# Nanobody variants against Esterase HI_1161

The target was Esterase HI_1161 from Flavobacteriales: MNEQDILQKFNEMSKNTLLETLDIEFTAVGEDFLSGKMPVTPKVHQPFGLLHGGASIVLAETLGSTLSNIILHSDDFVAVGQHVDANHLRPKKEGTIFGHATVVKQGRTSHLIKIEIKDENDKLICYTHLTNAIISKKHV

The starting nanobody, numbered sequentially along its chain: QWQLVESGGGLVQAGGSLRLSCTASGFKGTIIRYGWYRQTAGNEREWVAFIMQNNTMNYADSVKGRFTISRDNAKNTVYLQMNSLKPEDTAVYYCAARISKDFLELHWGQGTPVTVSS

The predicted pose of the binder on its target:
Amino acid sequence: MNEQDILQKFNEMSKNTLLETLDIEFTAVGEDFLSGKMPVTPKVHQPFGLLHGGASIVLAETLGSTLSNIILHSDDFVAVGQHVDANHLRPKKEGTIFGHATVVKQGRTSHLIKIEIKDENDKLICYTHLTNAIISKKHV
Amino acid sequence: QWQLVESGGGLVQAGGSLRLSCTASGFKGTIIRYGWYRQTAGNEREWVAFIMQNNTMNYADSVKGRFTISRDNAKNTVYLQMNSLKPEDTAVYYCAARISKDFLELHWGQGTPVTVSS
């Protein structure tokens, strides 16, 4: 399955989920990375009309958890979010944010993923790490 | 070494069209995004258009409906078709690429000047 088929599959799986609600789209994938984007419109604003930090975290966790399950590739185990940290470094009012998730450490029982979120001019919006726990599917 | 080489710039009258090309060579890894940026004297570079690995595209509001980004993966080439050009589109246009193996830095071409006369 090539990169375009993988991206199409995951974008189709986003239908009727929070990902569709926020218009999150996966845009690039490779051996150890996953990229996506999310438009910044009023539906993701906090009360002062700027991008809600929590919406950035949804994009980050989406990319990180999806990447973790791609590299795990298991019929018996699944990666689930355990911990996320985030630093919100720059406001955004409109346009699009772009996220890029990369594997920092793939352990047997956990994955550590880094997610960087940038604007159109390559300015850092949000910097995150996601820890995923690797658990048996029969406990999910 | 990475190289991005732009071509297709020049002088054109308002209302005219121009097609920019940019060819990437010498890279290692996956190109996850091509972009076009532009810069006028004394100002920062500003984004114009992006095309992603899955061919999703983004355009700055000032160029929507007039500019079209596209690419040919077999040739490692990205294009910017610029229609209905305005004097405000006058700038040096830069090709840029982001690759998976060097995510920290955007790779830039040398720039190609575009002048739109009234």

All structures and binding outcomes here were predicted by computation, and none was measured.

## CDR2 at the target's Glu25 to Val29 strand

Trial 1 changed binder Thr56 to His. The threonine hydrogen-bonded to target Glu25 and rested against Lys37. The variant scored far below the start and had no reliable pose. An imidazole ring probably could not fit where the small hydroxyl group had bonded.

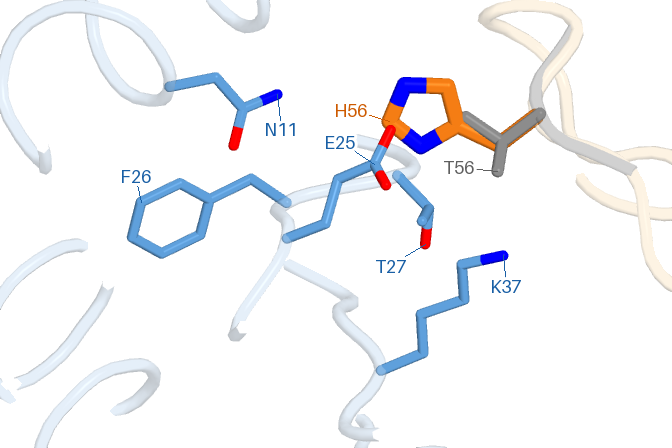
Thr56 to His, overlaid on the earlier pose near target Glu25 and Lys37, with the old side chain gray, the new one orange and target residues blue. Only one of the repeated predictions is pictured each time, with dashes for its possible hydrogen bonds; the description keeps to bonds found in a majority of the models.

Trial 2 changed Gln53 to Thr. The glutamine lay against target Glu3 and Ala28 and hydrogen-bonded to the backbone of Val29. Predicted binding was reduced. The new pose was uncertain, but threonine may have been too short to reach that backbone.

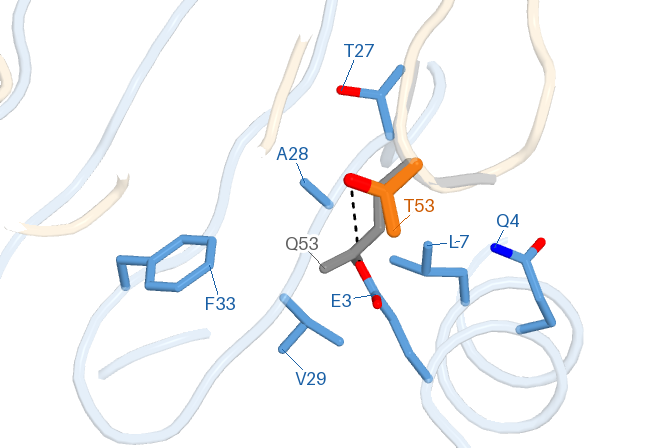
Gln53 to Thr beside target Glu3, Ala28 and Val29.

## CDR3 and CDR1 around target His100

In trial 3, the edit was Phe103 to Leu, at a CDR3 ring that contacted target His100 and Glu116. The variant ranked lower and could not be placed with confidence. Leucine kept the hydrophobic character, so the broad, flat face of the ring was probably what mattered.

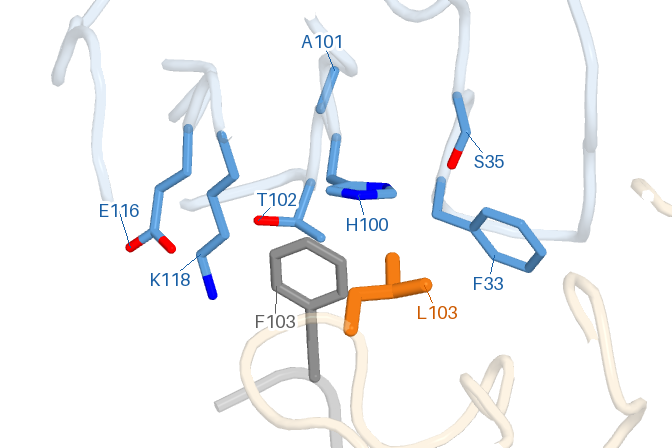
Phe103 to Leu near target His100 and Glu116.

Trial 4 changed Ile32 to Leu in CDR1, where the isoleucine nestled among target Ala28, Phe33 and His100. It scored below the working design, still the starting sequence, and gave no dependable pose. The two residues are isomers, which suggested that this patch was sensitive to where the side chain branched.

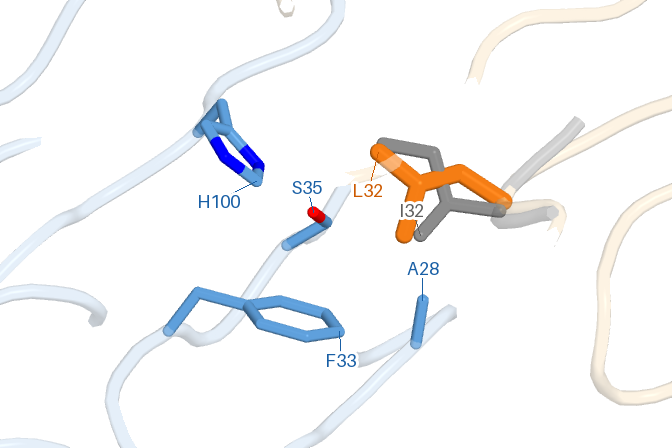
Ile32 to Leu among target Ala28, Phe33 and His100.

## The target's Glu120 to Asp122 loop and nearby strands

Trial 5 combined Phe50 to Met, Asn55 to Tyr and Arg98 to Tyr. Binder Phe50 lay against target Phe98 and Glu120, while Asn55 had no steady partner. Binder Arg98 formed a salt bridge with target Asp122, close to the like charge of Lys118. Predicted binding was reduced, and the new contacts were unresolved. Losing either the aromatic packing or the salt bridge could have been responsible.

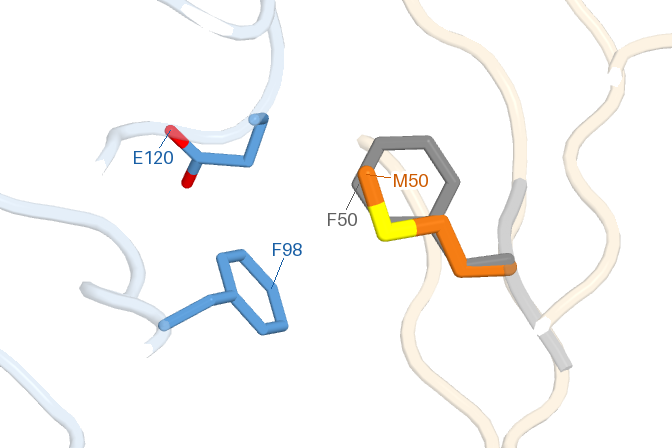
Phe50 to Met beside target Phe98 and Glu120.

Trial 6 made the single edit Arg98 to Pro, again replacing the partner of target Asp122. The variant ranked far lower, with no trustworthy pose. Like tyrosine, proline removed the positive charge. It also restricts the backbone and may have distorted the base of CDR3.

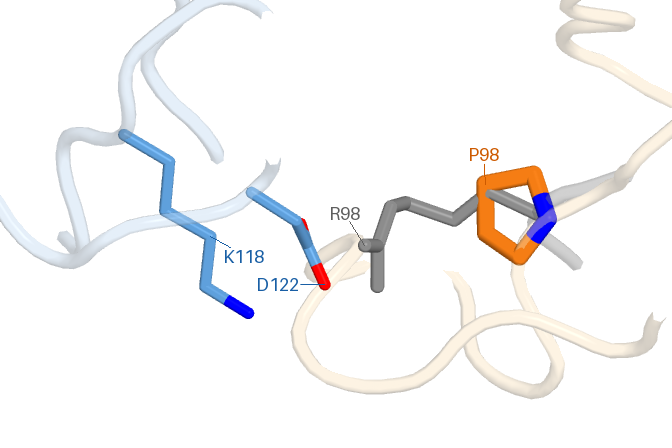
Arg98 to Pro, overlaid on the earlier pose near target Lys118 and Asp122.

Trial 7 changed Thr56 to Arg, at the CDR2 position touching target Glu25 and Lys37. Predicted binding was greatly reduced, and no clear pose emerged. Arginine could in principle pair with the glutamate, but it would also bring positive charge near the lysine. Together with the histidine result, this suggested little room for a large residue.

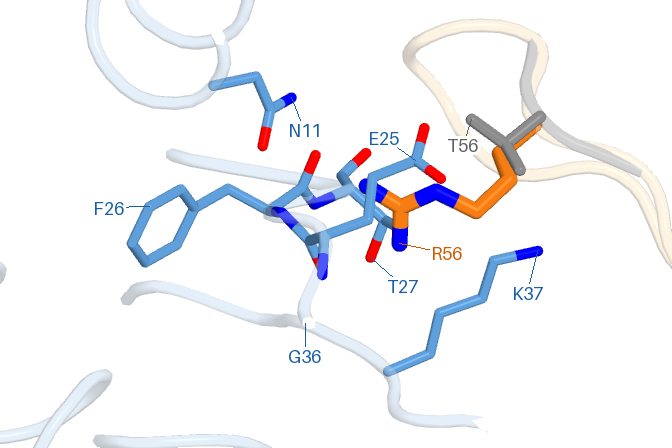
Thr56 to Arg, overlaid on the earlier pose near target Glu25 and Lys37.

Trial 8 changed Leu106 to Tyr, at a CDR3 residue that only grazed target Asp122. The variant scored below the working design and its placement was uncertain. So faint an original contact did not explain the loss.

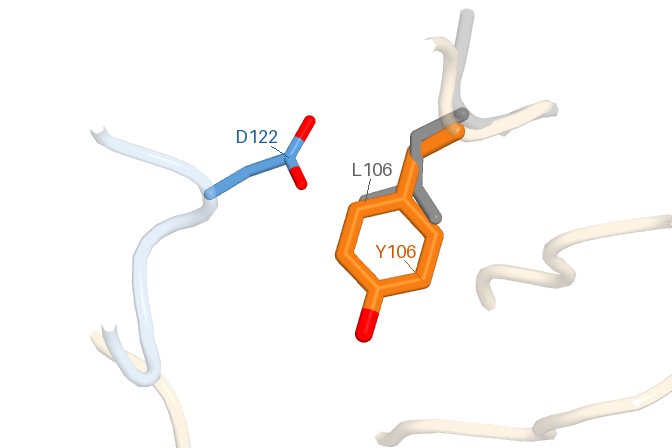
Leu106 to Tyr, overlaid on the earlier pose near target Asp122.

## CDR1 at target Ala28 and Phe33

Trial 9 changed Ile32 to Trp, within the patch formed by target Ala28, Phe33 and His100. It ranked far lower and yielded no reliable pose. The indole was probably too bulky for a site where even leucine had been unfavorable.

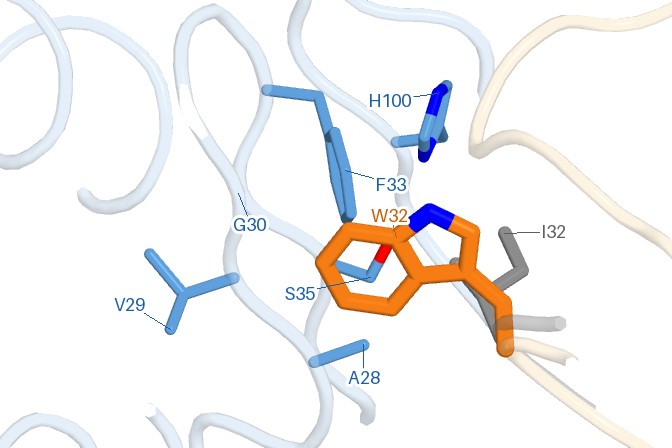
Ile32 to Trp, overlaid on the earlier pose near target Ala28, Phe33 and His100.

Trial 10 changed Ile32 to Arg against the same target residues. Predicted binding was sharply reduced, again without a settled pose. A long, charged chain likely suited this largely nonpolar patch poorly. All three replacements pointed to a preference for isoleucine's compact shape.

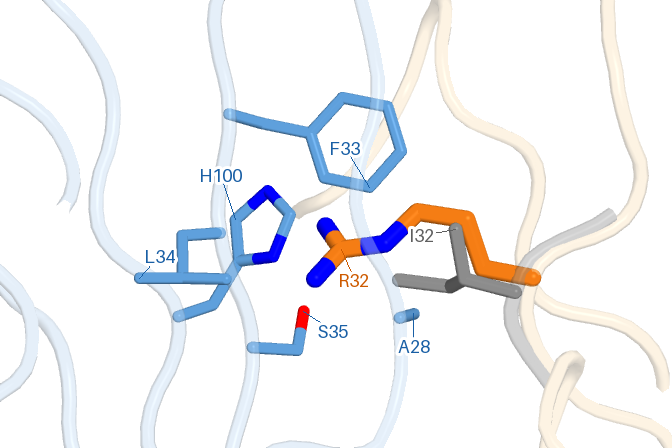
Ile32 to Arg, overlaid on the earlier pose near target Ala28, Phe33 and His100.

## CDR2 at target Lys37 and Glu25

Trial 11 changed Asn58 to Glu. The asparagine hydrogen-bonded to target Lys37 and Thr96 and leaned on Phe98. The variant scored far above the start and became the working design. Glu58 formed a salt bridge with target Lys37 and lay against both that lysine and Phe98. Nearby, binder Asn54 gained a hydrogen bond to target Glu25 and lost contact with Leu7. The gain could have come from charge pairing, the packing of a longer side chain, or both.

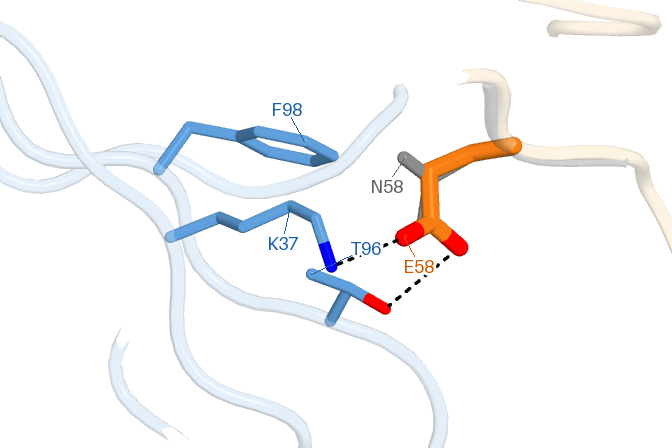
Asn58 to Glu beside target Lys37, Thr96 and Phe98.

Trial 12 changed Asn54 to Asp. The asparagine hydrogen-bonded to target Glu25 and the Phe26 backbone, and it sat against Thr27, bonding backbone to backbone. The variant ranked lower. Asp54 kept only the Thr27 contacts. Binder Thr56 lost its bond to target Glu25 and binder Gln53 its contact with Glu3, although CDR3 gained backbone hydrogen bonds to target His100 and Lys118. Aspartate lacks the amide's hydrogen-bond donor, and its charge probably repelled Glu25.

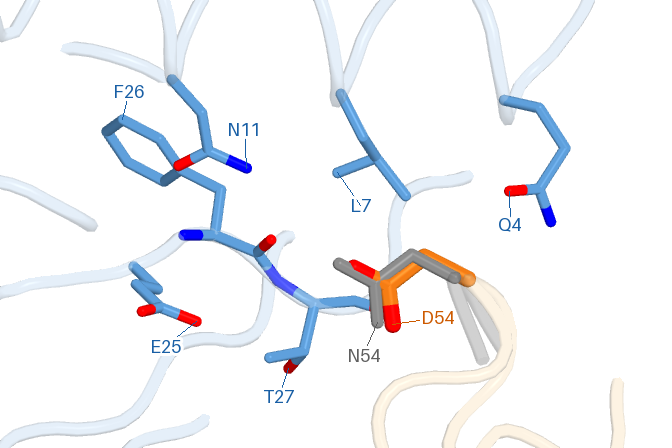
Asn54 to Asp beside target Glu25, Phe26 and Thr27.

Trial 13 changed Asn54 to Lys, replacing the same amide along target Glu25 to Thr27. It scored far below the working design and could not be positioned reliably. Its charge complemented the glutamate, so the likelier difficulty was its length at a position so close to the target backbone.

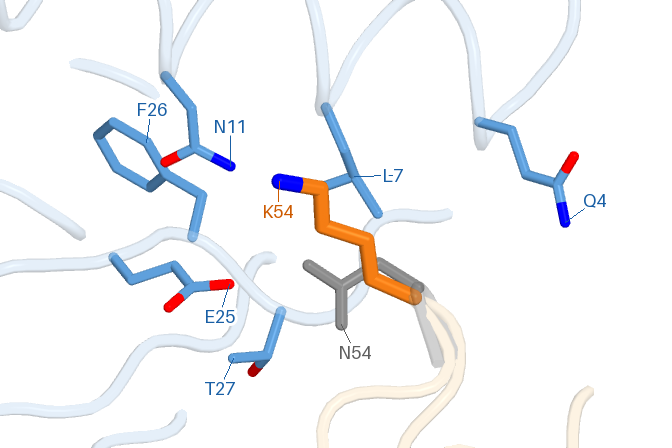
Asn54 to Lys near target Leu7, Glu25 and Thr27.

## The rim near target Lys118 and Asp122

Trial 14 changed Leu104 to Ser in CDR3, where the leucine just brushed target Lys118. Predicted binding was improved, and Ser104 joined Glu58 in the working design. Serine touched the lysine just as lightly, so the contacts did not account for the gain.

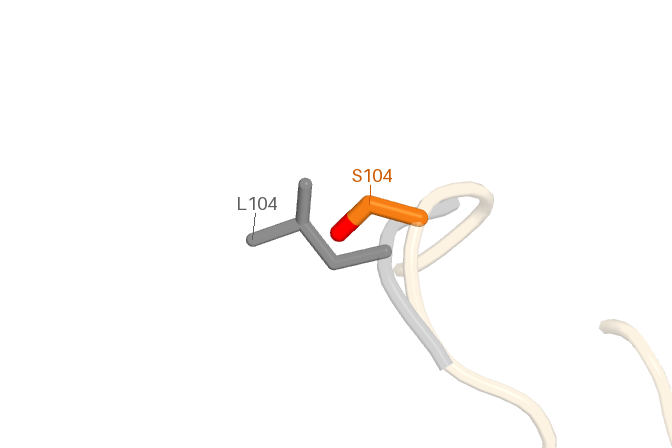
Leu104 to Ser, with no target residue near enough to be drawn.

Trial 15 combined Arg33 to Asn, Met52 to Leu and Leu106 to Lys. Binder Arg33 skimmed target Phe98 and Asp122, Met52 lay across target Thr27 and Phe98, and Leu106 now rested on target Asp122. The variant ranked far lower.

Lys106 made a salt bridge with target Asp122, and binder Phe103 reached target Phe33. However, Asn33 only grazed target Ala28, binder Leu52 and Glu58 both lost target Phe98, and binder Ile32 lost target Ala28 and His100. The lost packing probably outweighed the new charge pair, though no single edit could be blamed.

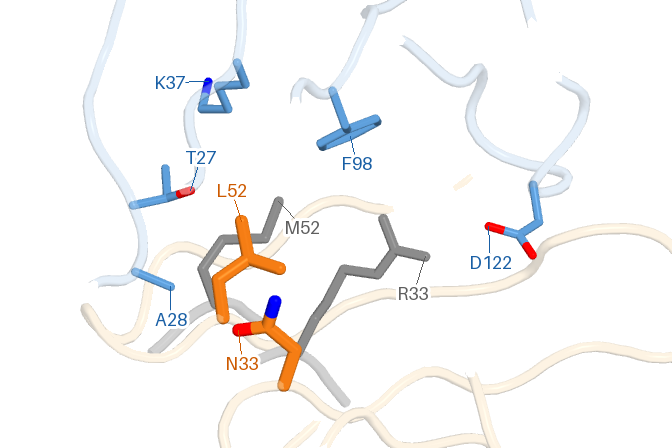
Met52 to Leu and Arg33 to Asn near target Thr27, Ala28, Phe98 and Asp122.

## CDR1 and CDR2 between target Glu3 and Lys37

Trial 16 combined Thr30 to Arg, Asn54 to Ser and Glu58 to Leu. Binder Thr30 touched target Phe33, Asn54 bonded along target Glu25 to Thr27, and Glu58 paired with target Lys37 while contacting Phe98. The variant scored above the working design, and all three edits were carried forward.

Arg30 kept target Phe33 and added a salt bridge to Glu3, while Ser54 retained only the contacts with target Thr27. Leu58 lay against target Lys37 and Phe98, suggesting that packing there could serve without a charge pair. Binder Ser100 and Phe103 gained backbone hydrogen bonds to target His100 and Lys118, respectively, and binder Thr56 lost contact with Lys37. Each edit's share of the gain remained unknown.

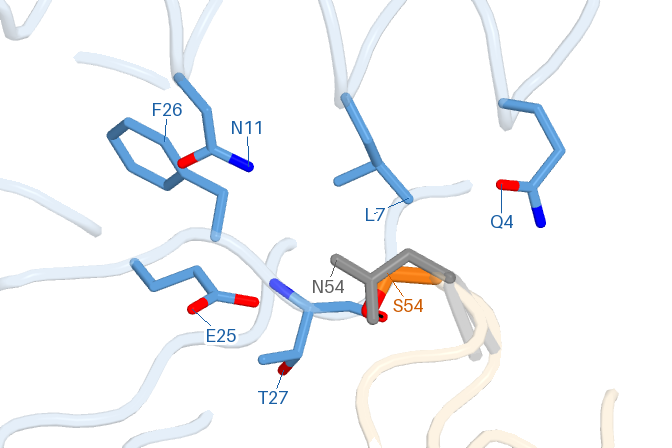
Asn54 to Ser beside target Glu25, Phe26 and Thr27.

Trial 17 combined Arg33 to Asp, Gln53 to Glu and Thr56 to Ser. Binder Arg33 lightly touched target Phe98, Gln53 engaged target Glu3, Gln4, Ala28 and Val29, and Thr56 hydrogen-bonded to target Glu25. Predicted binding was greatly reduced.

Glu53 kept its contacts but placed a negative charge beside target Glu3. Ser56 lost the Glu25 bond, and Asp33 merely brushed target Ala28. Binder Arg30 shifted from target Phe33 toward Glu3 and Val29, and binder Ile32 lost Ala28. Repulsion and the missing hydrogen bond were plausible causes, but they could not be separated.

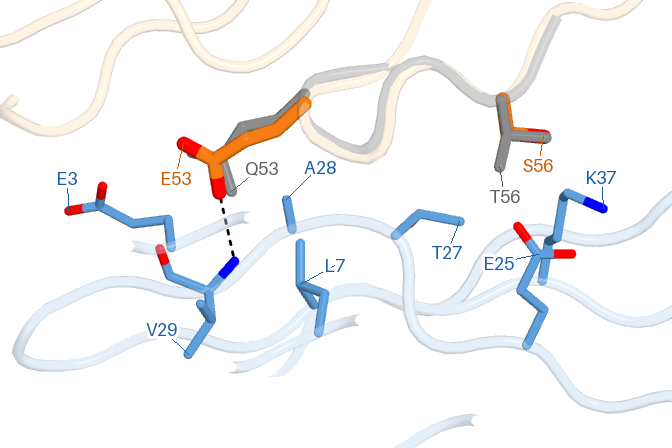
Gln53 to Glu and Thr56 to Ser near target Glu3, Glu25, Val29 and Lys37.

## What the target wanted from a binder

The best design came from trial 16 and ranked far above the start, carrying Arg30, Ser54, Leu58 and Ser104 in a confidently modelled interface: QWQLVESGGGLVQAGGSLRLSCTASGFKGRIIRYGWYRQTAGNEREWVAFIMQSNTMLYADSVKGRFTISRDNAKNTVYLQMNSLKPEDTAVYYCAARISKDFSELHWGQGTPVTVSS

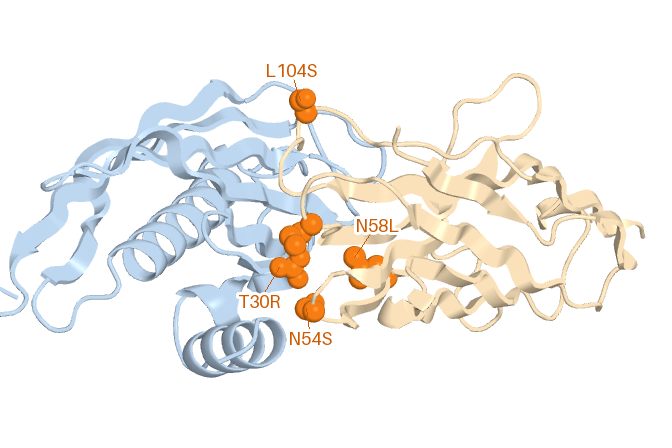
The final complex, with the target pale blue, the binder pale orange and side chains that differ from the start as orange spheres.

The predictions favored closely fitted hydrophobic side chains on the target's strands: binder Ile32 on target Ala28 and Phe33, binder Phe103 on target His100, and binder Phe50 and Met52 on target Phe98. Binder position 58 suited glutamate or, alongside other edits, leucine, both of which lay against target Lys37 and Phe98.

Among polar binder residues, they favored Gln53 reaching the target backbone, a small neutral residue at 54, Thr56 bonding to target Glu25, and serine over leucine at 104. Binder Arg30 and Arg98 paired with target Glu3 and Asp122. Framework Tyr37 and Trp47 contacted the target's Glu120 loop but were never varied.

The predictions disfavored large residues at binder positions 32 and 56, either charge at 54, a shorter side chain at 53, proline at 98, leucine at 103 and tyrosine at 106. Less certainly, because those edits came in groups, they disfavored an acid beside target Glu3 and lost packing on target Phe98.